The starting design is an antibody Fv set against the strands and adjoining loops of a putative GNAT family acetyltransferase from Kribbella.

Target sequence: MDNDDVTVADAPEHHRYEARDASGALMGIATYRRTSDHITFLHTETMPEFQGRGVAGKVARQSLEDARAAGIKVRPACPYYIQYFEKHPEYADLLEGVAS

Starting design: VH: EVQLQESGPSLVKPSQTLSLTCSVTGDIEFIDKLSWIRKFPGNKLEYMGYIGLSGSTKYHPSLKSRISITRDTSKNQYYLQLNSVTTEDTATYYCARHDLDYWGQGTSVTVSS VL: DIVLTQSPATLSVTPGDSVSLSCRASQSVKDFLHWYQQKSHESPRLLIKYADELESGIPSRFSGSGSGTDFTLSINSVETEDFGMYFCQQDHGKVPTFGGGTKLEIK

Backbone model:
């Protein structure tokens, strides 16, 4: 499976975003706590057989685009998301406590 | 829903290795990281460590030289191994989802001669 | 390690009383502070997550407040089913830690 077959979706029943390949196999996750006005990303995991393929970055991007569309601020509690915001300043307006 | 159940010996002799199993049933994909926690006599809780979906582990520094957390994804089982136990390792051992919102029932372990 | 100090160690009350339990962290944990109830022979039960968010299925007489280093669990009008141990837990630091607990017992 190449990167074009990765689907990232919110899984609210599991309180996480999930990346899955075309067969439905779980590739990676980002767990969260959500309230009405913000989302806190807690942990990121990538399954061993899918590591090194940019899965965590695809999850982060989709989750932040969803937050922007919903008008929800983001609290990056997990190390991957903290680093992602540092590397992608185009999302800085989403940070909790930052005026958009 | 997910269910977690600990199993293993209730009595272990000093200097031996304590080996426990956490069996997961139901929605097994709900377990993003599996943690082990113990409660000592006197109601003190200690977080021991976890294993994540990636296979990565993290251990409490005081246990790092003696602890191993592993898993068998084909059996939906997670394992705790604690080497060189002493009577101070007597506790009730729990497995839990990492967010500590879902816990097993606990299994009581006594370390005694 | 971040040390969580709970006080009082024991709180004796009559059903219907309202009570507050304290948890103080040795350094800031922001709002990554959670509260658990554990009754005899049961596993810990999550009550409050992230300082003030009531877990689904927990009665509204439970509430939490605080941030940084000082946190409070409040129970309005204690019921007989509420007696037991209460623990705070943080997961902001490198290693999650628990407070020493407060025993809520009938007077």
């Amino acid at each position: 499976m190449d990167n074009d077959d990765v689907t990232v979706a919110d899984a609210p029943e599991h309180h996480r975003y999930e990346a899955r390949d075309a067969s439905g196999a779980l590739m990676g996750i980002a767990t969260y706590r959500r309230t009405s006005d913000h989302i806190t990303f807690l942990h990121t995991e990538t399954m061993p057989e899918f590591q090194g393929r940019g899965v965590a970055g695809k999850v982060a991007r989709q989750s932040l685009e969803d937050a922007r569309a919903a008008g929800i601020k983001v609290r990056p509690a997990c190390p991957y998301y903290i680093q992602y915001f540092e590397k992608h300043p185009e999302y800085a307006d989403l940070l909790e406590g930052v005026a958009s | 829903e997910v269910q977690l159940q600990e199993s293993g010996p209730s009595l272990v002799k000093p200097s031996q290795t304590l080996s426990l199993t956490c069996s997961v049933t139901g929605d097994i994909e709900f377990i993003d990281k599996l943690s082990w926690i113990r409660k000592f006599p006197g109601n003190k809780l200690e977080y021991m460590g976890y294993i994540g979906l990636s296979g990565s582990t993290k251990y409490h520094p005081s246990l790092k030289s003696r602890i191993s957390i592993t898993r068998d994804t084909s059996k939906n089982q997670y394992y705790l191994q604690l080497n060189s136990v002493t009577t101070e390792d007597t506790a009730t051992y729990y497995c839990a989802r990492h967010d500590l919102d879902y816990w097993g029932q606990g299994t009581s372990v006594t370390v005694s001669s | 390690d971040i040390v969580l100090t709970q006080s009082p160690a024991t709180l004796s009350v009559t059903p219907g009383d309202s009570v507050s339990l304290s948890c103080r962290a040795s350094q800031s944990v922001k709002d990554f502070l959670h509260w658990y109830q554990q009754k005899s022979h049961e596993s810990p039960r999550l009550l409050i997550k992230y300082a003030d968010e009531l877990e689904s299925g927990i009665p509204s007489r439970f509430s939490g407040s605080g941030s940084g280093t000082d946190f409070t669990l409040s129970i309005n009008s204690v019921e007989t089913e509420d007696f037991g141990m209460y623990f705070c837990q943080q997961d902001h630091g490198k290693v999650p830690t628990f407070g020493g607990g407060t025993k809520l017992e009938i007077k």

Residues are numbered sequentially along each chain, and binder residues are marked VH or VL. All structures and outcomes here are computed, and none has been confirmed by experiment.

CDR-H1 lies along target H14, R16, R20 and T31 and joins CDR-H2 and CDR-H3 around target H43 and E45. VL covers target R33, L42, R75 and A77. Each step edits the reference, meaning the best design so far.

## Step 1: VH L53->R / VL Y50->R

VH L53 rests against target I29, E45 and M47, and VL Y50 against target R33 and L42. In this variant, the predicted bond with the target is far weaker than in the reference. No reliable bound arrangement emerges. Both edits put charge into partly greasy surroundings, and either could be responsible.

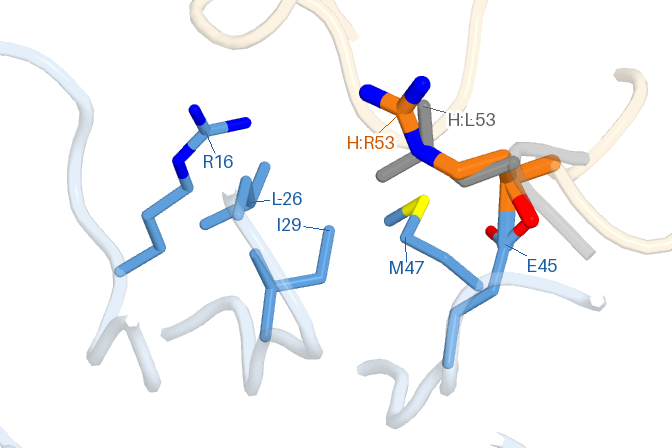
VH L53->R near target I29, E45 and M47, with the old side chain gray, the new one orange and target residues blue. Dashes in these pictures mark polar contacts in a single prediction; the description keeps to bonds found in a majority of the models.

## Step 2: VH K33->E / VL E53->L

VH K33 hydrogen-bonds to target H43 and forms a salt bridge with target E45, while VL E53 pairs with target R33. Calculations indicate that these edits strongly disfavor complex formation. The binder's placement becomes uncertain, plausibly because one charge pair turns repulsive and the other disappears.

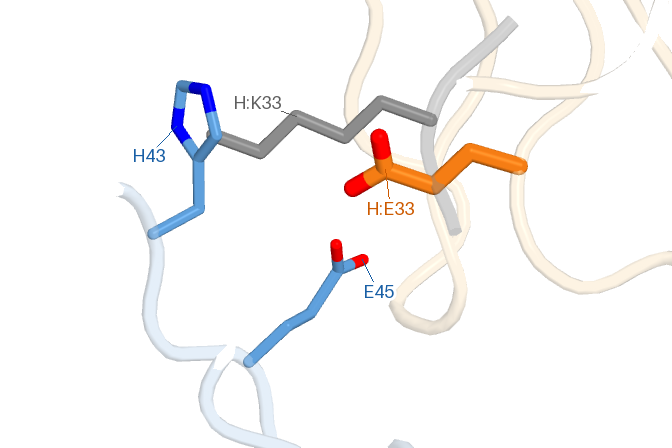
VH K33->E beside target H43 and E45.

## Step 3: VH E29->D / VL F32->E

VH E29 pairs with target R20 and makes a backbone hydrogen bond to target R16; VL F32 touches target A77. Predicted affinity comes out far behind the reference, with no dependable structure to inspect. The shorter acid may not reach its partner, or the lost aromatic ring may matter.

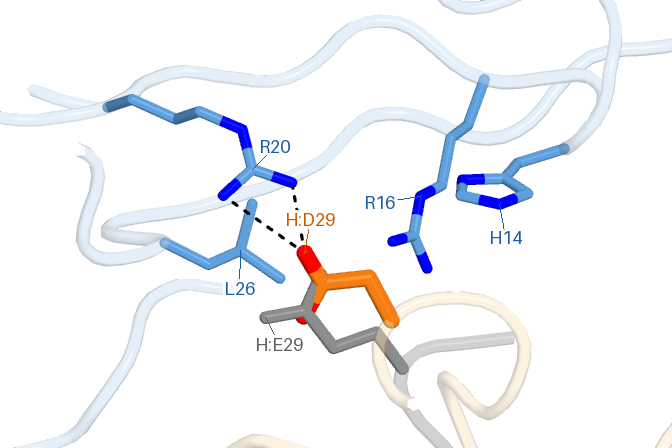
VH E29->D near target R16 and R20.

## Step 4: VH G52->R / VL D52->E

VH G52 only grazes target E45, and VL D52 has no lasting contact. The modelled bond is far stronger in this variant, which becomes the reference.

VH R52 hydrogen-bonds to target H43 and lies against both it and target E45. VH K33 gives up target H43, and VH D27 loses its hydrogen bond to target H14. A long, positive side chain filling space beside an acid is the likely benefit, although VL E52, still out of contact, may contribute.

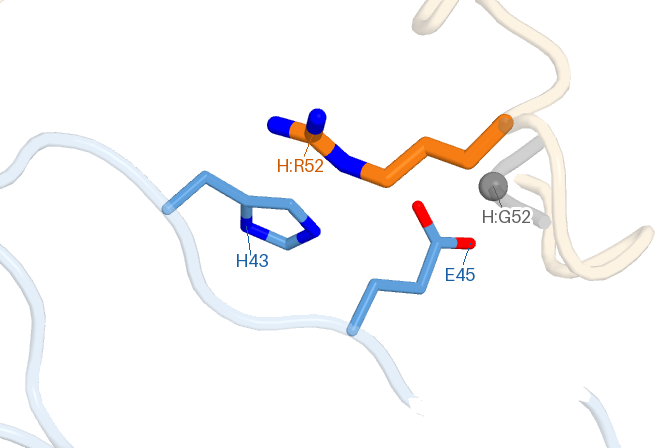
VH G52->R beside target H43 and E45.

## Step 5: VL K30->E

VL K30, in CDR-L1, makes no steady contact. Calculations show this edit favoring complex formation, and it is carried forward. VL E30 forms a salt bridge with target R75, and VL F32 now leans on that arginine too. Reversing the charge apparently turns an idle position into a partner for a basic patch.

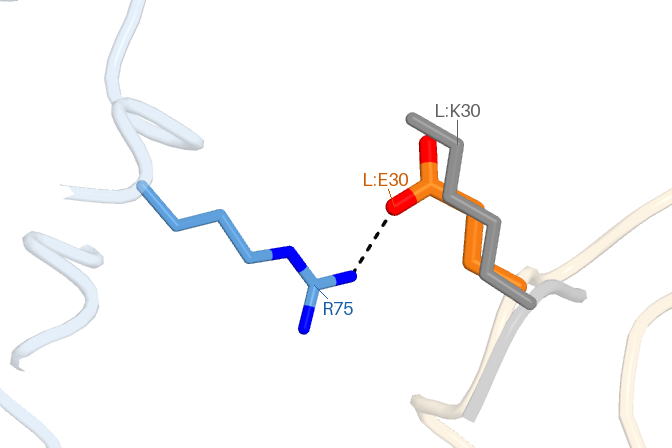
VL K30->E beside target R75.

## Step 6: VH F30->A / VH R52->G

VH F30 sits against target H14, and VH R52 engages target H43 and E45. Computed affinity falls behind the reference. Both smaller residues merely brush the target, and VH D32 loses a salt bridge with target R16. Some starting contacts return, including that of VH K33 with target H43, but they seem not to compensate.

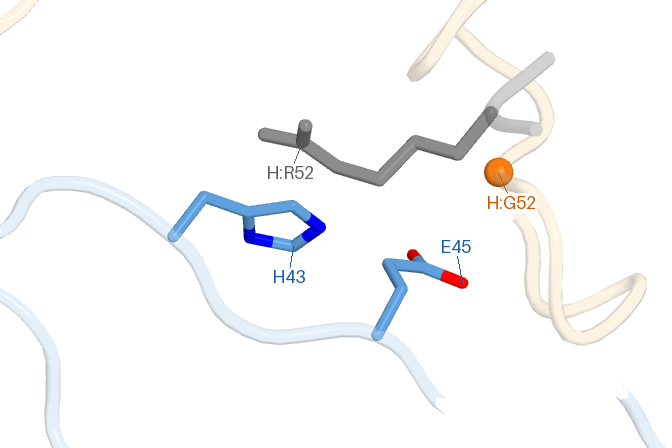
VH R52->G beside target H43 and E45.

## Step 7: VH S54->Y / VL F32->M

VH S54 hydrogen-bonds to target E45, and VL F32 contacts target L42, R75 and A77. The predicted bond is much weaker in this variant, and the complex cannot be placed reliably. Tyrosine may crowd the serine's site, or flexible methionine may be a poor substitute for a flat ring.

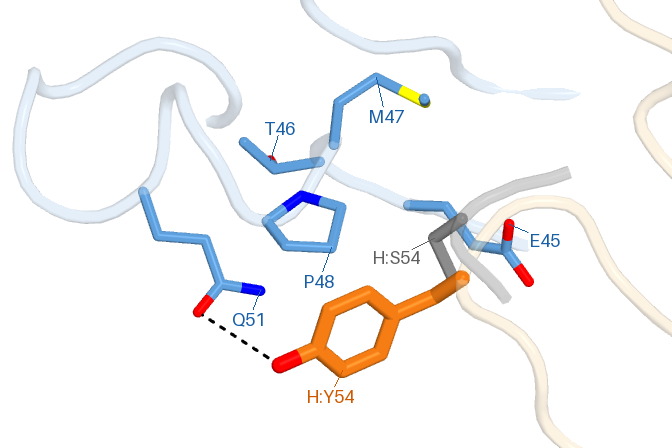
VH S54->Y near target E45, M47 and P48.

## Step 8: VH S54->D

Here the serine bonded to target E45 changes alone. Calculations indicate that the edit strongly disfavors complex formation. The backbone hydrogen bond survives, but the other hydrogen bond goes, and VH D54 brings its negative charge close to target E45. Repulsion probably adds to the cost of losing the hydroxyl.

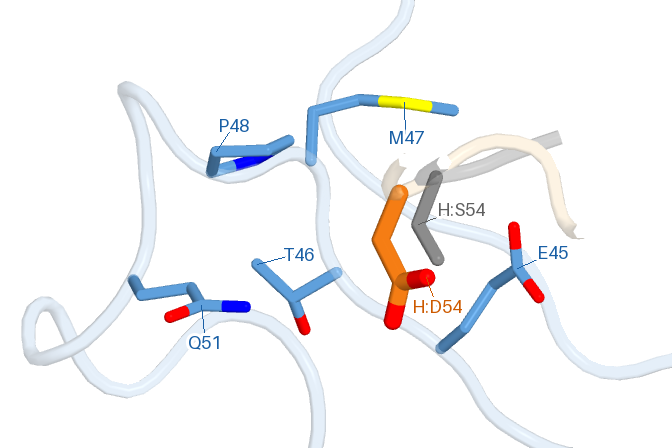
VH S54->D near target E45, T46 and M47.

## Step 9: VH H98->N / VL P96->A

In the current reference, neither of these CDR3 residues holds a steady contact. Predicted affinity comes out ahead, and both edits are kept. The new residues also stay off the target, and VH L53 loses touch with target I29. Contacts do not explain the gain, which might arise from loop shape.

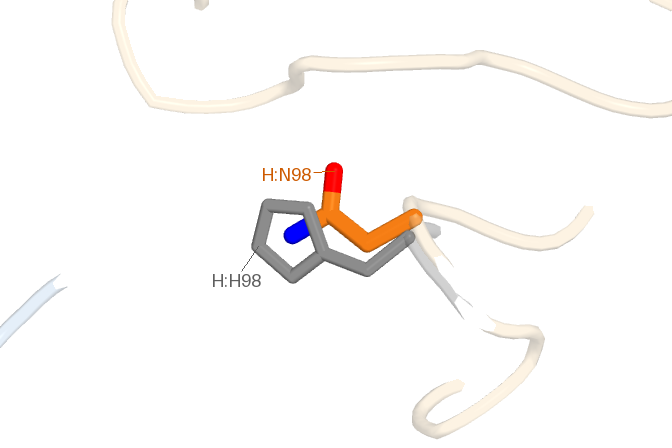
VH H98->N, with no target residue close enough to draw.

## Step 10: VH F30->A

VH F30, still against target H14, now changes alone. The modelled bond is about as strong as in the reference, which is retained. Alanine still touches the histidine, and VH L53 gains target L26 while VH D32 loses target R16 and I29. The ring appears dispensable, pointing to VH R52->G as the likelier cause of the loss in step 6.

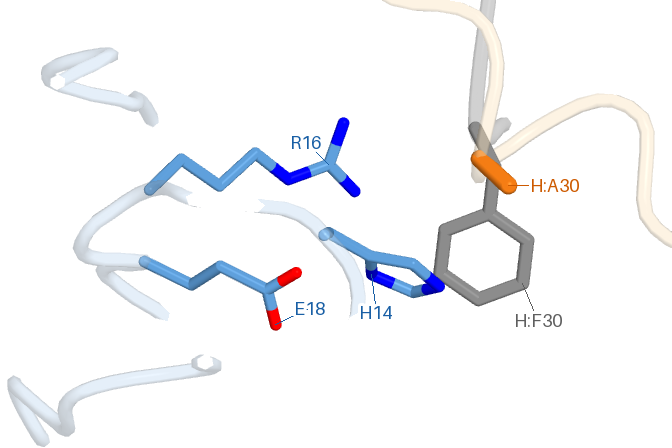
VH F30->A near target H14, R16 and E18.

## Step 11: VL D31->W / VL F32->L

VL D31 forms salt bridges with target R33 and R75, and VL F32 lies against target L42 and R75. Calculations suggest that these edits disfavor complex formation. Tryptophan contacts target T40, L42 and R75, but leucine holds no steady contact, and VL E30 loses its salt bridge. Added bulk seems a poor trade for charge pairing.

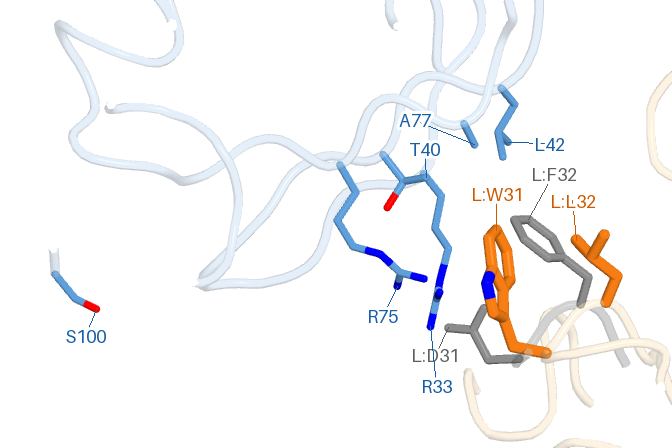
VL D31->W / VL F32->L near target R33, T40, L42 and R75.

## Step 12: VH R52->Y / VL D31->Y

VH R52 hydrogen-bonds to target H43, while VL D31 bridges target R33 and R75. Expected affinity comes out far behind the reference. Both tyrosines stay against the old partners, and VL Y31 hydrogen-bonds to target T40. However, the original polar links vanish, as does the backbone bond from VH S54 to target E45. Surface contact alone probably cannot replace them.

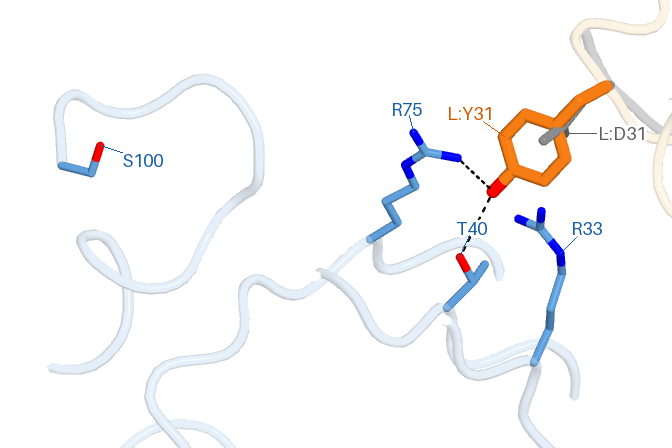
VL D31->Y near target R33, T40 and R75.

## Step 13: VH S54->T / VL D31->G

VH S54 nestles against target E45 and M47, and VL D31 pairs with target R33 and R75. The computed bond is far weaker in this variant. Threonine hydrogen-bonds to target E45 and reaches target P48, but the backbone bond is lost. Glycine makes no steady contact, and VL F32 leaves target R75. Both sites may share the cost.

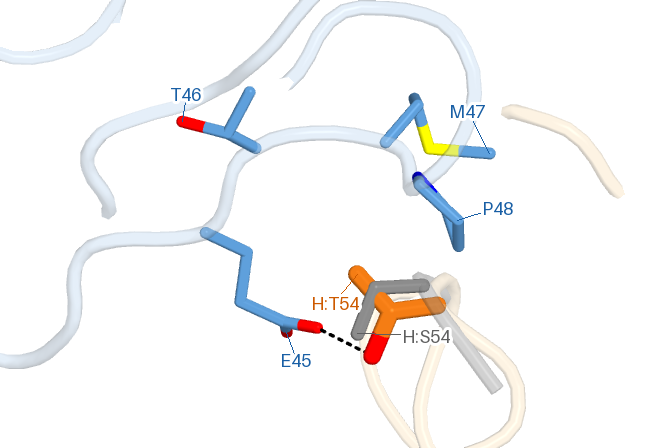
VH S54->T near target E45, M47 and P48.

## Step 14: VL D31->E

This edit lengthens the acid between target R33 and R75 while keeping its charge. Calculations indicate that it disfavors complex formation. The salt bridges persist, so the contacts offer no explanation. The shorter, less flexible aspartate may simply fit better.

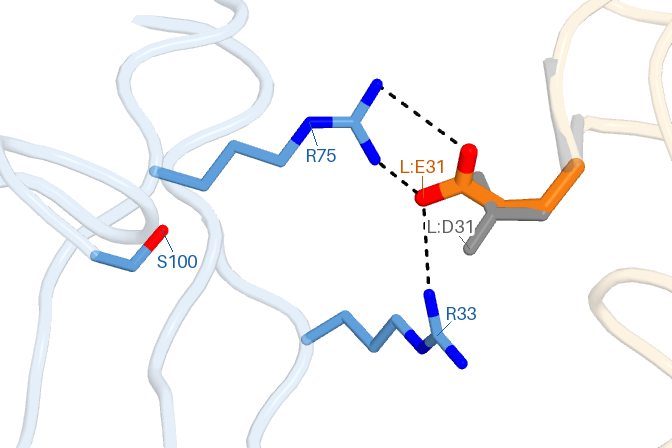
VL D31->E beside target R33 and R75.

## Step 15: VH D32->N / VL D31->G

VH D32 pairs with target R16 and touches target I29 and T31; VL D31 bridges target R33 and R75. Predicted affinity trails the reference. Asparagine keeps its neighbors but offers target R16 only a hydrogen bond, and glycine again loses contact. The loss is smaller than in step 13, hinting that threonine carried its own penalty there.

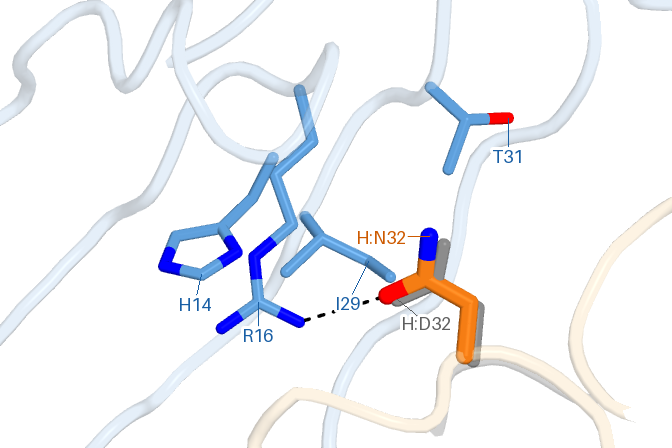
VH D32->N near target R16, I29 and T31.

## Step 16: VH L53->Y / VH S54->K

Both old residues touch target M47, and VH S54 also makes a backbone hydrogen bond to target E45. The modelled bond with the target is much weaker in this variant. Tyrosine keeps target M47, while lysine rests against target E45 with neither that hydrogen bond nor a salt bridge. This turn may have little room for larger residues, whatever their charge.

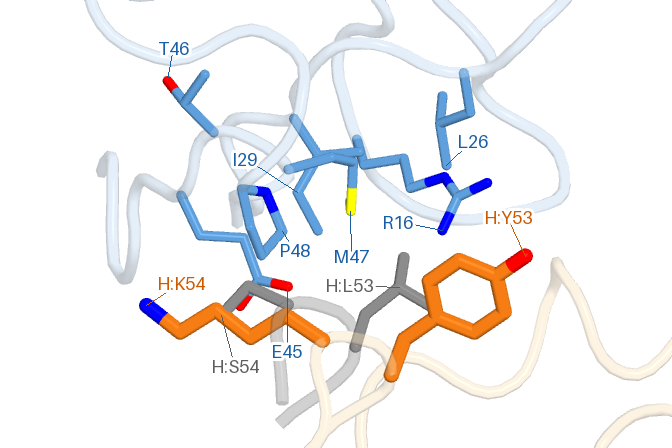
VH L53->Y / VH S54->K near target E45, M47 and P48.

## Step 17: VH D99->E

VH D99 only skims target L42. Calculations find the edit roughly neutral toward complex formation, so the reference stands. Glutamate makes no steady contact, suggesting that this position contributes little directly.

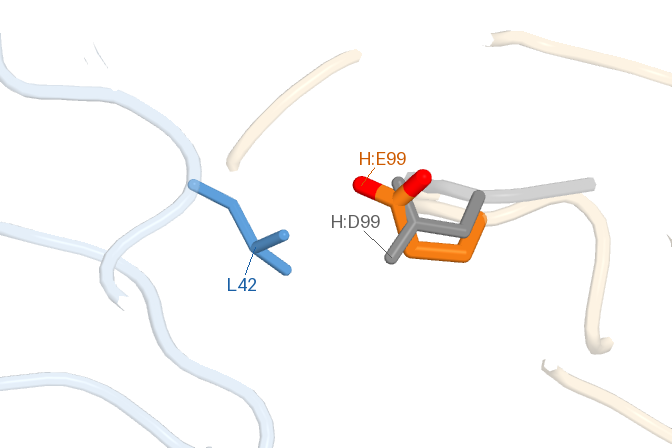
VH D99->E near target L42.

## The resulting design

The best design is the reference from step 9, carrying VH G52->R / H98->N and VL K30->E / D52->E / P96->A. Its interface is modelled with confidence, and its predicted binding is far better than at the start.

Final design: VH: EVQLQESGPSLVKPSQTLSLTCSVTGDIEFIDKLSWIRKFPGNKLEYMGYIRLSGSTKYHPSLKSRISITRDTSKNQYYLQLNSVTTEDTATYYCARNDLDYWGQGTSVTVSS VL: DIVLTQSPATLSVTPGDSVSLSCRASQSVEDFLHWYQQKSHESPRLLIKYAEELESGIPSRFSGSGSGTDFTLSINSVETEDFGMYFCQQDHGKVATFGGGTKLEIK

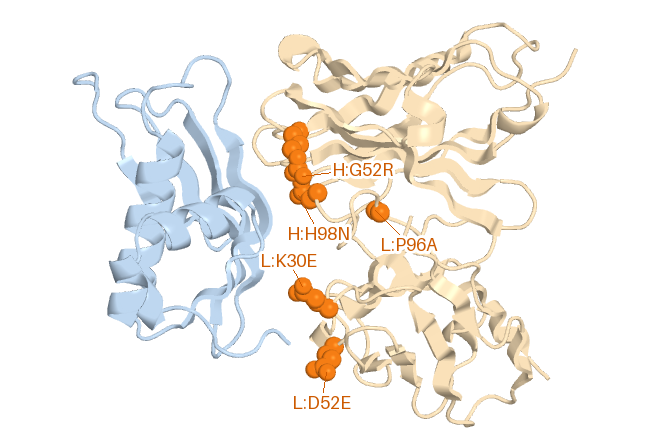
The whole final complex, with the target pale blue, the binder pale orange and the side chains that differ from the start as orange spheres.

The predictions favor acids facing the target's arginines: VL E30 and D31 at target R75, VL D31 and E53 at target R33, and VH E29 and D32 at target R20 and R16. Single edits support glutamate at VL 30 and aspartate specifically at VL 31; evidence for the others comes from paired edits.

Around target H43 and E45, they favor a long, positive hydrogen-bond donor at VH 52 and a small serine at VH 54. Nonpolar contact comes from VH L53 on target M47 and VL F32 on target L42 and R75, with VL Y50 against target R33, while VH 30 needs no ring. The predictions argue against placing an acid beside target E45, enlarging the VH 53–54 turn, or trading salt bridges for aromatic bulk.